Scientist: A phenylalanine ring sits at the end of a helix in this site on MhqR, an HTH-type transcriptional regulator from Methylobacterium dankookense.

The target sequence is MRTWLRLLACSTLIENEIRSRLREQFNSTLPRFDLLAQLDKAEDGLVLSEASKLLMVSAGNVTAVVEKLLASRFITRQQSPSDRRVQIIRITEAGRATFRGMAEAHNRWIEELCADLSDSEVVTLMEHLNRLRSSVQERIAPR

The starting nanobody, numbered sequentially rather than by an antibody scheme, is QVQLQESGGGLVQAGGSLRLSCAASGNPKSYYVMGWYRQAPGKEREFVAAIGLSGNTTYADSVKGRFTISRDNAKNTVYLQMNSLKPEDTAVYYCASGGFLYWGQGTQVTVSS

Computed backbone of the complex, before any changes:
Amino acid sequence: MRTWLRLLACSTLIENEIRSRLREQFNSTLPRFDLLAQLDKAEDGLVLSEASKLLMVSAGNVTAVVEKLLASRFITRQQSPSDRRVQIIRITEAGRATFRGMAEAHNRWIEELCADLSDSEVVTLMEHLNRLRSSVQERIAPR
Amino acid sequence: QVQLQESGGGLVQAGGSLRLSCAASGNPKSYYVMGWYRQAPGKEREFVAAIGLSGNTTYADSVKGRFTISRDNAKNTVYLQMNSLKPEDTAVYYCASGGFLYWGQGTQVTVSS
């Protein structure tokens, strides 16, 4: 019980700080950051319905995320040449530049937030977290 | 609070070169990405180039091969070297930072034929 609550508290503290810094330094949000990350990897863009499924795991209002990125000109939206009912979204060069700036900042923020852990403490924590993930995966729904 | 000061604009003949500078002061957290936009009369502001703190660059297709962005982190200054200038490069060039949250006043670049 106490171990689970401690893990939840640490995760919540880190996530809230990342959200605050994304807003303050980039006028952005975690769902916008996540969508840009997916599009940076997607050479041919993403089908909008597929992007919507990815974001529903992390965002309550997928339409608002997409519309904000369109308004900022960080993405474009275009009908598929092969099926006019399908919308494809792609990252722009401005969106890519902003995403890569946010990714660099995010990595430095995580380093800062974890600075009191020694290298050996990080290794031990990772070992315990991997063991926990495996234990949980074995005990949730048959696949 | 970030203050951005552009310099280096002017009049140049087609085929010529200019170097723009942008000195940044204020909150260093906003320097993770710096870049340039431009706006010609009657047009929307358009992305030109950006550079991250580690030196990674991104360019608009219209300027690739002709423009080079660089930065001096010790001076918090970003540079745009513009070569092979064309009349369509005529615009006000704006320095931007912080996911394009902060903007400078702009510097005029005019390319005559």

What surrounds that ring?

Colleague: All structures and binding effects here are inferred by computation, not observed. The ring is the target's Phe26, in a largely helical site that also includes Gln25, Ala97, Glu104 and Arg108. The nanobody's CDR1 lies over Gln25 and Phe26, CDR2 meets Glu104, and CDR3 reaches Phe74. Its framework contributes too, with Phe47 against target Ala94 and Ala97, and Glu44 forming a salt bridge with target Arg73.

Scientist: Each edit is to the nanobody. What does p.Leu53Arg do in CDR2?

Colleague: It is predicted to be strongly deleterious. Leu53 rests against target Arg108 and hydrogen-bonds through its backbone to target Glu104, whereas the candidate has no reliable pose. Placing one positive charge beside another may be the trouble.

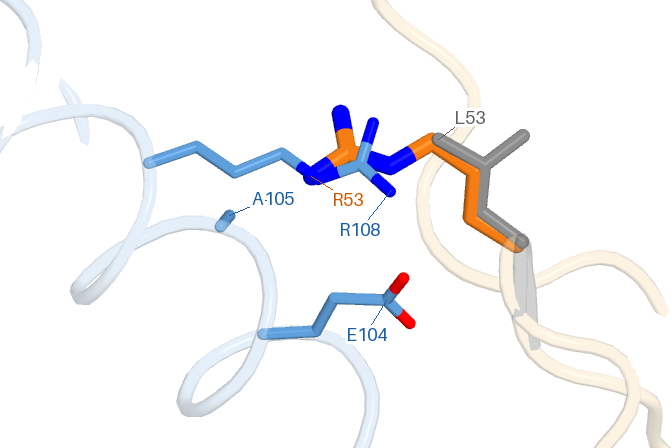
The p.Leu53Arg edit is overlaid on the earlier pose near Glu104 and Arg108, with the old side chain gray, the new one orange and target residues blue. The close-ups each come from a single predicted structure, whose polar contacts are dashed; only those that persist from model to model count as bonds in the text.

Scientist: What about p.Gly52Met in CDR2 with p.Gly99Glu in CDR3?

Colleague: That candidate is predicted to bind much more weakly. Gly52 grazes target Glu104, and Gly99 lies just within reach of target Gln25, Phe26, Phe74 and Thr98. Long side chains could crowd either spot, but no dependable pose emerges to show which.

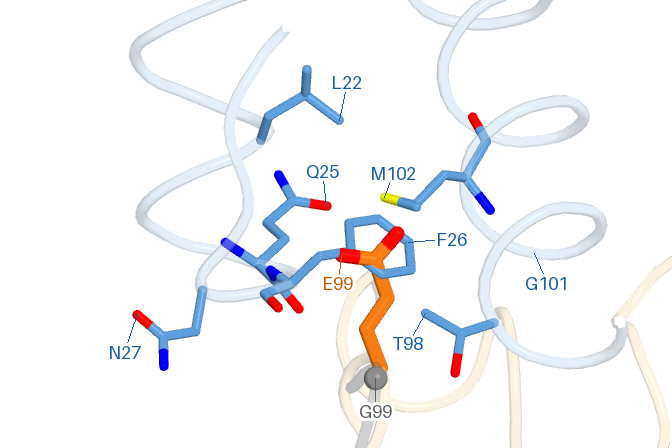
The p.Gly99Glu edit is superimposed on the earlier pose near target Gln25, Phe26 and Thr98.

Scientist: And p.Tyr32Phe in CDR1, together with p.Leu53Asp?

Colleague: The modelled interface deteriorates sharply. Tyr32 lies against target Phe26, Ala105 and Arg108. Phenylalanine keeps its ring, and aspartate might seem to suit Arg108, but it would also bring negative charge near target Glu104. With the pose uncertain, that explanation is tentative.

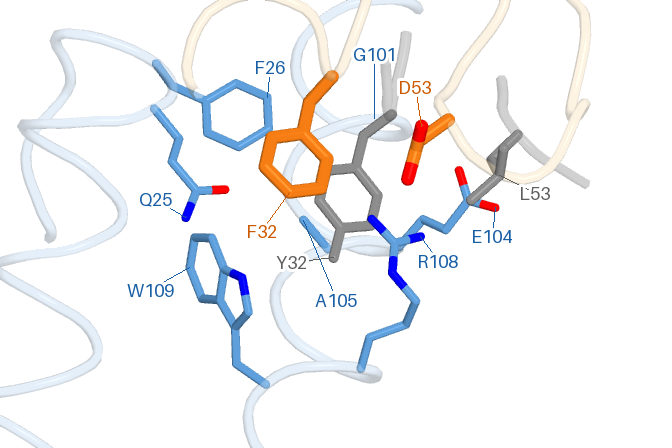
The p.Tyr32Phe and p.Leu53Asp edits appear with target Phe26, Glu104 and Arg108.

Scientist: How does p.Ser30Leu fare in CDR1?

Colleague: It is predicted to be deleterious, though less severely. Ser30 has no consistent contact with the target, and the leucine candidate cannot be placed with confidence. The contacts don't explain this loss.

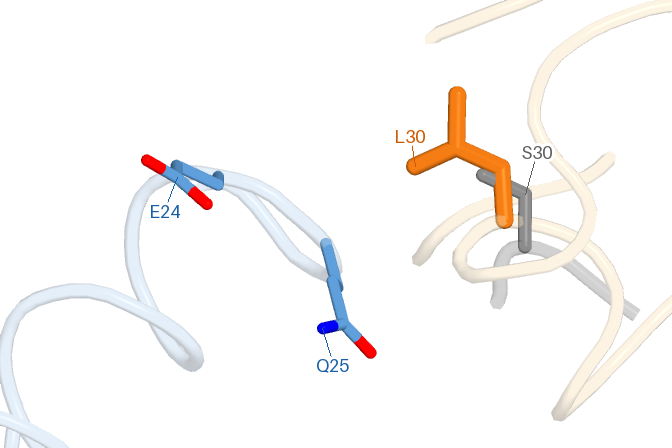
The p.Ser30Leu edit is shown beside target Glu24 and Gln25.

Scientist: Take p.Ala50Pro in CDR2 with p.Gly99Arg.

Colleague: Predicted binding is far weaker. Ala50 only brushes target Ala97, and the candidate's placement is unresolved. Proline could distort the nanobody's strand, while arginine needs much more room than glycine near target Phe26.

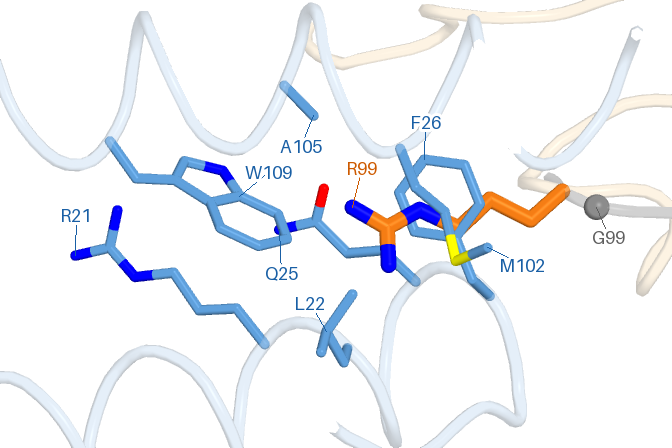
The p.Gly99Arg edit is laid over the earlier pose near target Gln25, Phe26 and Met102.

Scientist: What comes of p.Tyr32Arg, p.Val33Ile and p.Leu53Pro?

Colleague: Together they are predicted to be highly deleterious. Val33 originally sits against target Gly101, but no trustworthy pose remains. Arginine could repel target Arg108, isoleucine adds bulk, and proline restricts a backbone that bonds to target Glu104. Any of these might be responsible.

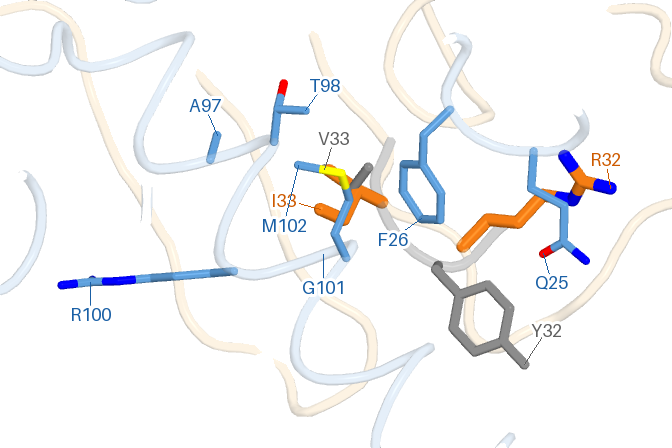
The p.Tyr32Arg and p.Val33Ile edits are overlaid on the earlier pose near target Phe26 and Gly101.

Scientist: Suppose CDR2 takes p.Leu53Met and p.Thr58Ile.

Colleague: The modelled interface deteriorates greatly. Leu53 leans on target Arg108, and Thr58 on target Glu93 and Ala97. Both edits are chemically modest, yet the candidate finds no convincing pose, and the old contacts offer no clear reason.

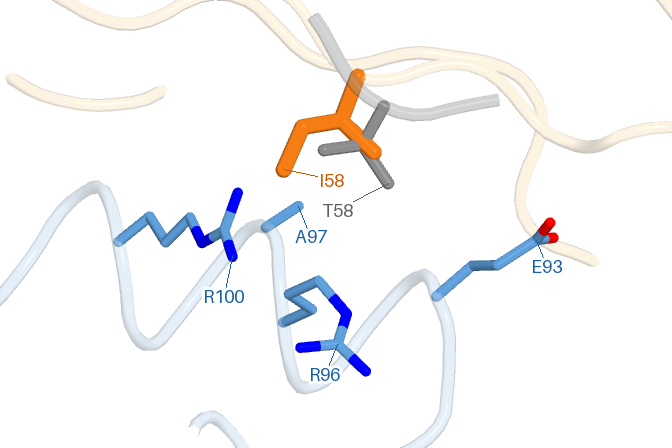
The p.Thr58Ile edit is shown with target Glu93, Arg96 and Ala97.

Scientist: What happens with p.Tyr32Asn and p.Gly52Thr?

Colleague: This candidate is predicted to bind much more tightly and becomes the best design so far. Asn32 still touches target Phe26 and hydrogen-bonds to Gln25 and Arg108. Where glycine hardly reached, Thr52 fits against target Arg100 and Glu104, hydrogen-bonding to the latter. Val33 loses target Gly101, and Leu53 loses both its contacts. Compact polar groups appear to suit these polar partners, although the two edits' contributions can't be separated.

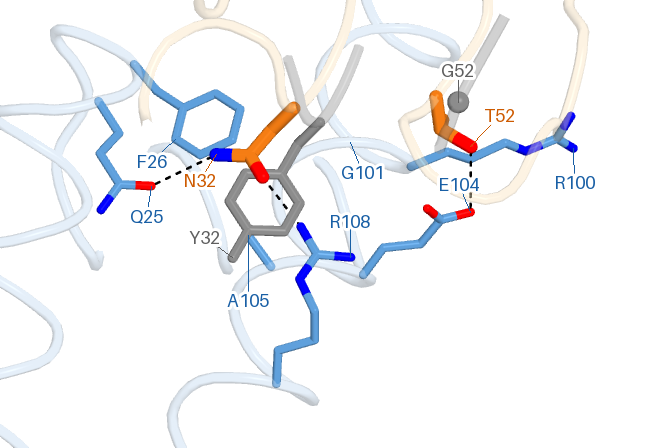
The p.Tyr32Asn and p.Gly52Thr edits appear among target Gln25, Phe26, Arg100, Glu104 and Arg108.

Scientist: On that new background, what does p.Thr58Ile do alone?

Colleague: It is predicted to be neutral, so Thr58 stays. Isoleucine keeps the contacts with target Glu93 and Ala97 and adds Arg96, without evident benefit. This casts suspicion on methionine in the earlier pair, though the background differs.

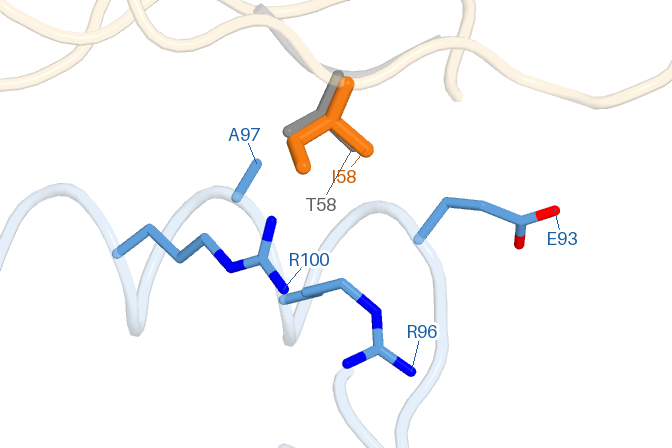
The p.Thr58Ile edit is drawn near target Glu93, Arg96 and Ala97.

Scientist: And p.Thr52Ser and p.Ser54Asp in CDR2, with p.Phe100Tyr in CDR3?

Colleague: The combination is predicted to be very deleterious, and its pose is unreliable. Thr52 and Ser54 both hydrogen-bond to target Glu104, which aspartate could repel. Serine also drops threonine's methyl group, and tyrosine adds a hydroxyl where Phe100 meets nonpolar target Phe74 and Ala94.

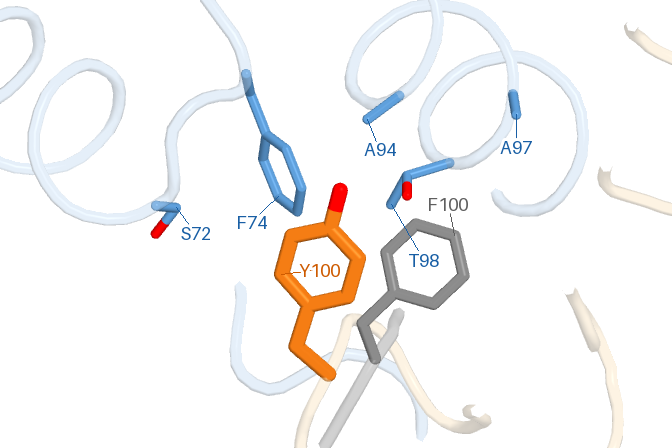
The p.Phe100Tyr edit is shown near target Phe74, Ala94 and Ala97.

Scientist: How about p.Ser30Tyr, p.Asn32Asp and p.Thr58Arg?

Colleague: Predicted binding is about the same, and none is kept. Tyr30 settles against target Gln25, which serine only grazed. Asp32 retains target Phe26 and trades asparagine's hydrogen bonds for a salt bridge with Arg108. Arg58 pairs with target Glu93 but approaches the positive Arg96 and Arg100. Elsewhere, Lys29 gains target Glu24 and Phe47 loses target Ala97. Gains and costs may cancel.

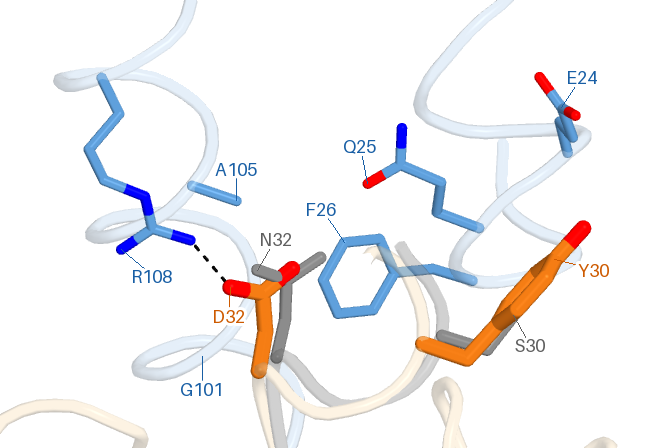
The p.Asn32Asp and p.Ser30Tyr edits appear with target Gln25, Phe26 and Arg108.

Scientist: What is the outcome for p.Thr52His with p.Gly99Trp?

Colleague: The modelled interface deteriorates badly, leaving no credible pose. Histidine replaces the hydroxyl that bonds to target Glu104, and tryptophan puts the largest side chain where glycine lies close to target Phe26 and Thr98. Either ring may be too bulky.

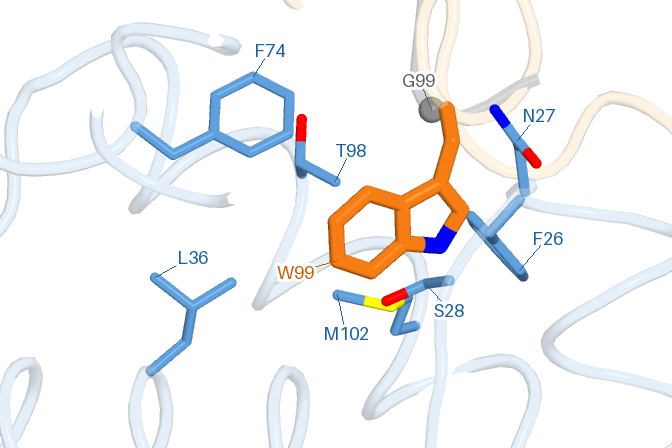
The p.Gly99Trp edit is superimposed on the earlier pose near target Phe26, Phe74 and Thr98.

Scientist: Consider p.Asn56Ala in CDR2, with p.Gly99Met and p.Leu101Phe in CDR3.

Colleague: Much weaker binding is predicted. Asn56 skims target Arg100 and Glu104, and Leu101 rests on target Asn27. The new contacts can't be established, but a side chain at nanobody position 99 is a recurring suspect, always accompanied by other edits.

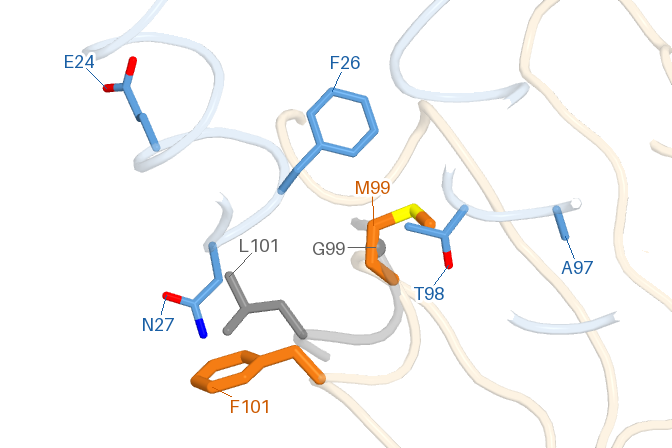
The p.Gly99Met and p.Leu101Phe edits are shown near target Phe26, Asn27 and Thr98.

Scientist: What does p.Leu101Val do?

Colleague: It is predicted to be beneficial, giving a new best design so far. Valine touches target Asn27 just as leucine does, so the contacts don't account for the gain. A smaller side chain may sit more comfortably against that polar loop residue.

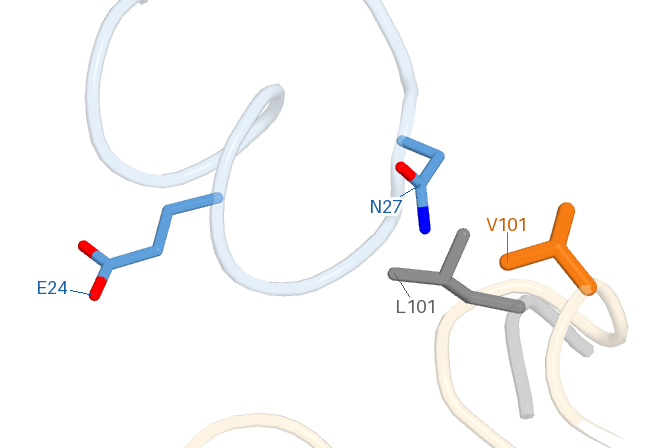
The p.Leu101Val edit is drawn beside target Glu24 and Asn27.

Scientist: From there, what about p.Ser30Leu, p.Val33Leu and p.Val101Ser?

Colleague: The modelled interface improves, and all three carry forward. Leu30 lies against target Gln25, which serine scarcely reached. Val33 by now touches target Phe26, and Leu33 extends to Ala97 and Thr98 as well. Ser101 turns simple packing on target Asn27 into a hydrogen bond. Leu53 regains its backbone bond to target Glu104, while Asn32 loses target Phe26 and its Arg108 bond, and Thr52 loses target Arg100. Leu30 alone was unfavorable in the starting design, so either its context matters or the other edits outweigh it.

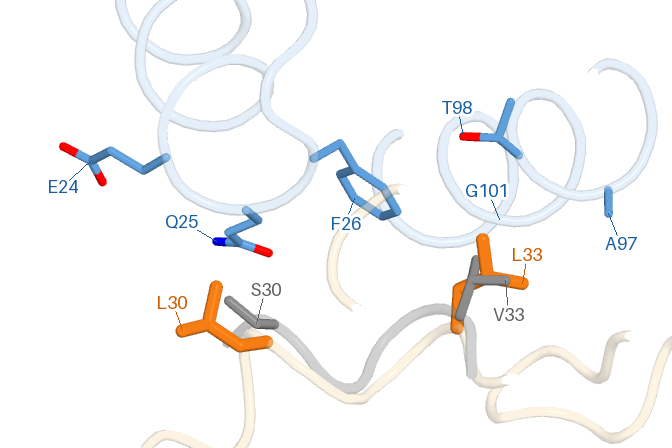
The p.Val33Leu and p.Ser30Leu edits appear with target Gln25, Phe26, Ala97 and Thr98.

Scientist: And p.Tyr31Leu in CDR1?

Colleague: That edit is predicted to be neutral and isn't kept. Neither side chain makes lasting contact with the target, which probably explains the tolerance. Nearby, Asn32 recovers target Phe26 and Arg108, while Leu33 slips off Phe26.

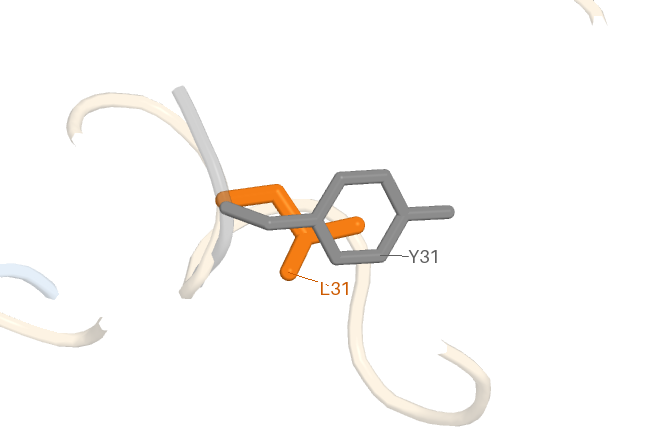
The p.Tyr31Leu edit is shown with no target residue close enough to draw.

Scientist: What does the reversion p.Leu33Val do?

Colleague: Predicted binding is essentially unchanged, so Leu33 remains. Valine keeps target Phe26 but gives up Ala97 and Thr98. Asn32 and Thr52 recover their lost contacts, and Leu53 loses its backbone bond. The earlier gain therefore seems to owe more to Ser101, Leu30 or both than to Leu33.

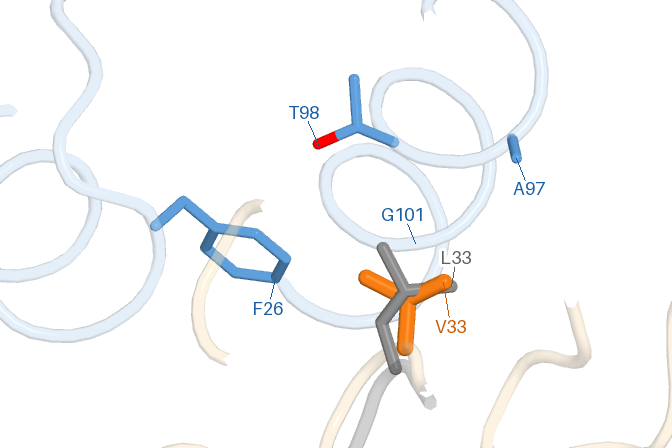
The p.Leu33Val edit is drawn near target Phe26, Ala97 and Thr98.

Scientist: How does p.Leu30His with p.Gly99Ile fare?

Colleague: It is predicted to bind far more weakly. His30 only brushes target Glu24 and Gln25, loosening leucine's contact. Ile99 presses against target Phe26, Phe74 and Thr98, but Leu33 loses target Phe26, Phe100 loses target Ala97, and Ser101 loses its bond to target Asn27. A new salt bridge from Lys29 to target Glu24, and Asn32's return to Phe26, don't compensate. Isoleucine may displace its neighbors, though histidine could share the blame.

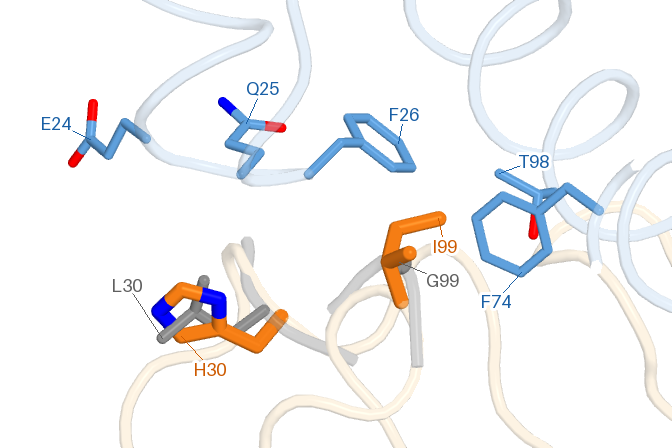
The p.Gly99Ile and p.Leu30His edits appear with target Gln25, Phe26, Phe74 and Thr98.

Scientist: Which design comes out best overall?

Colleague: The one carrying p.Ser30Leu, p.Tyr32Asn, p.Val33Leu, p.Gly52Thr and p.Leu101Ser relative to the start. It is predicted to bind much more tightly than the starting nanobody, with a confidently modelled interface.

Its sequence is QVQLQESGGGLVQAGGSLRLSCAASGNPKLYNLMGWYRQAPGKEREFVAAITLSGNTTYADSVKGRFTISRDNAKNTVYLQMNSLKPEDTAVYYCASGGFSYWGQGTQVTVSS

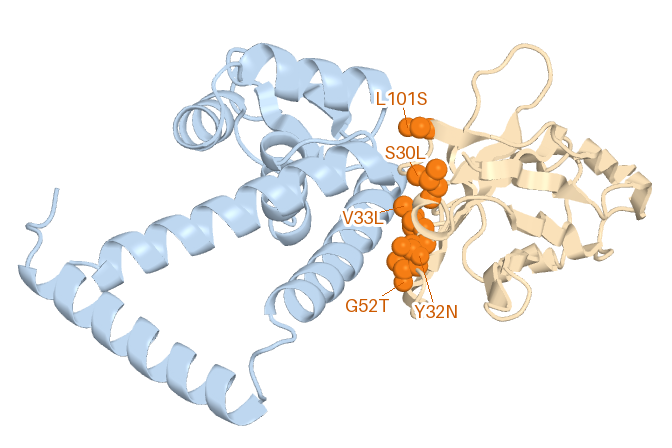
The whole final complex shows the target in pale blue, the nanobody in pale orange and the side chains that differ from the start as orange spheres.

Scientist: So what does this target want from a binder?

Colleague: The predictions favor small hydroxyl side chains at nanobody positions 52 and 54 for target Glu104, with Leu53 bonding through its backbone and resting on target Arg108. They favor leucine or valine at 33 against target Phe26, and something small at 101, valine or serine, beside target Asn27. A compact polar residue at 32 accompanies the largest gain, although its contacts come and go. Nanobody Phe47 and Phe100 cover the nonpolar patch around target Ala97, Glu44 pairs with target Arg73, and Lys29 and Leu30 lie against target Gln25. Nanobody positions 31 and 58 look more tolerant.

The predictions argue against replacing Leu53, bulky residues at 52, or negative charge near target Glu104. They also favor keeping Gly99, since every candidate with a side chain there is predicted to bind far more weakly. Most of these cautions rest on combined edits, and only arginine at 53 is shown to be unfavorable on its own.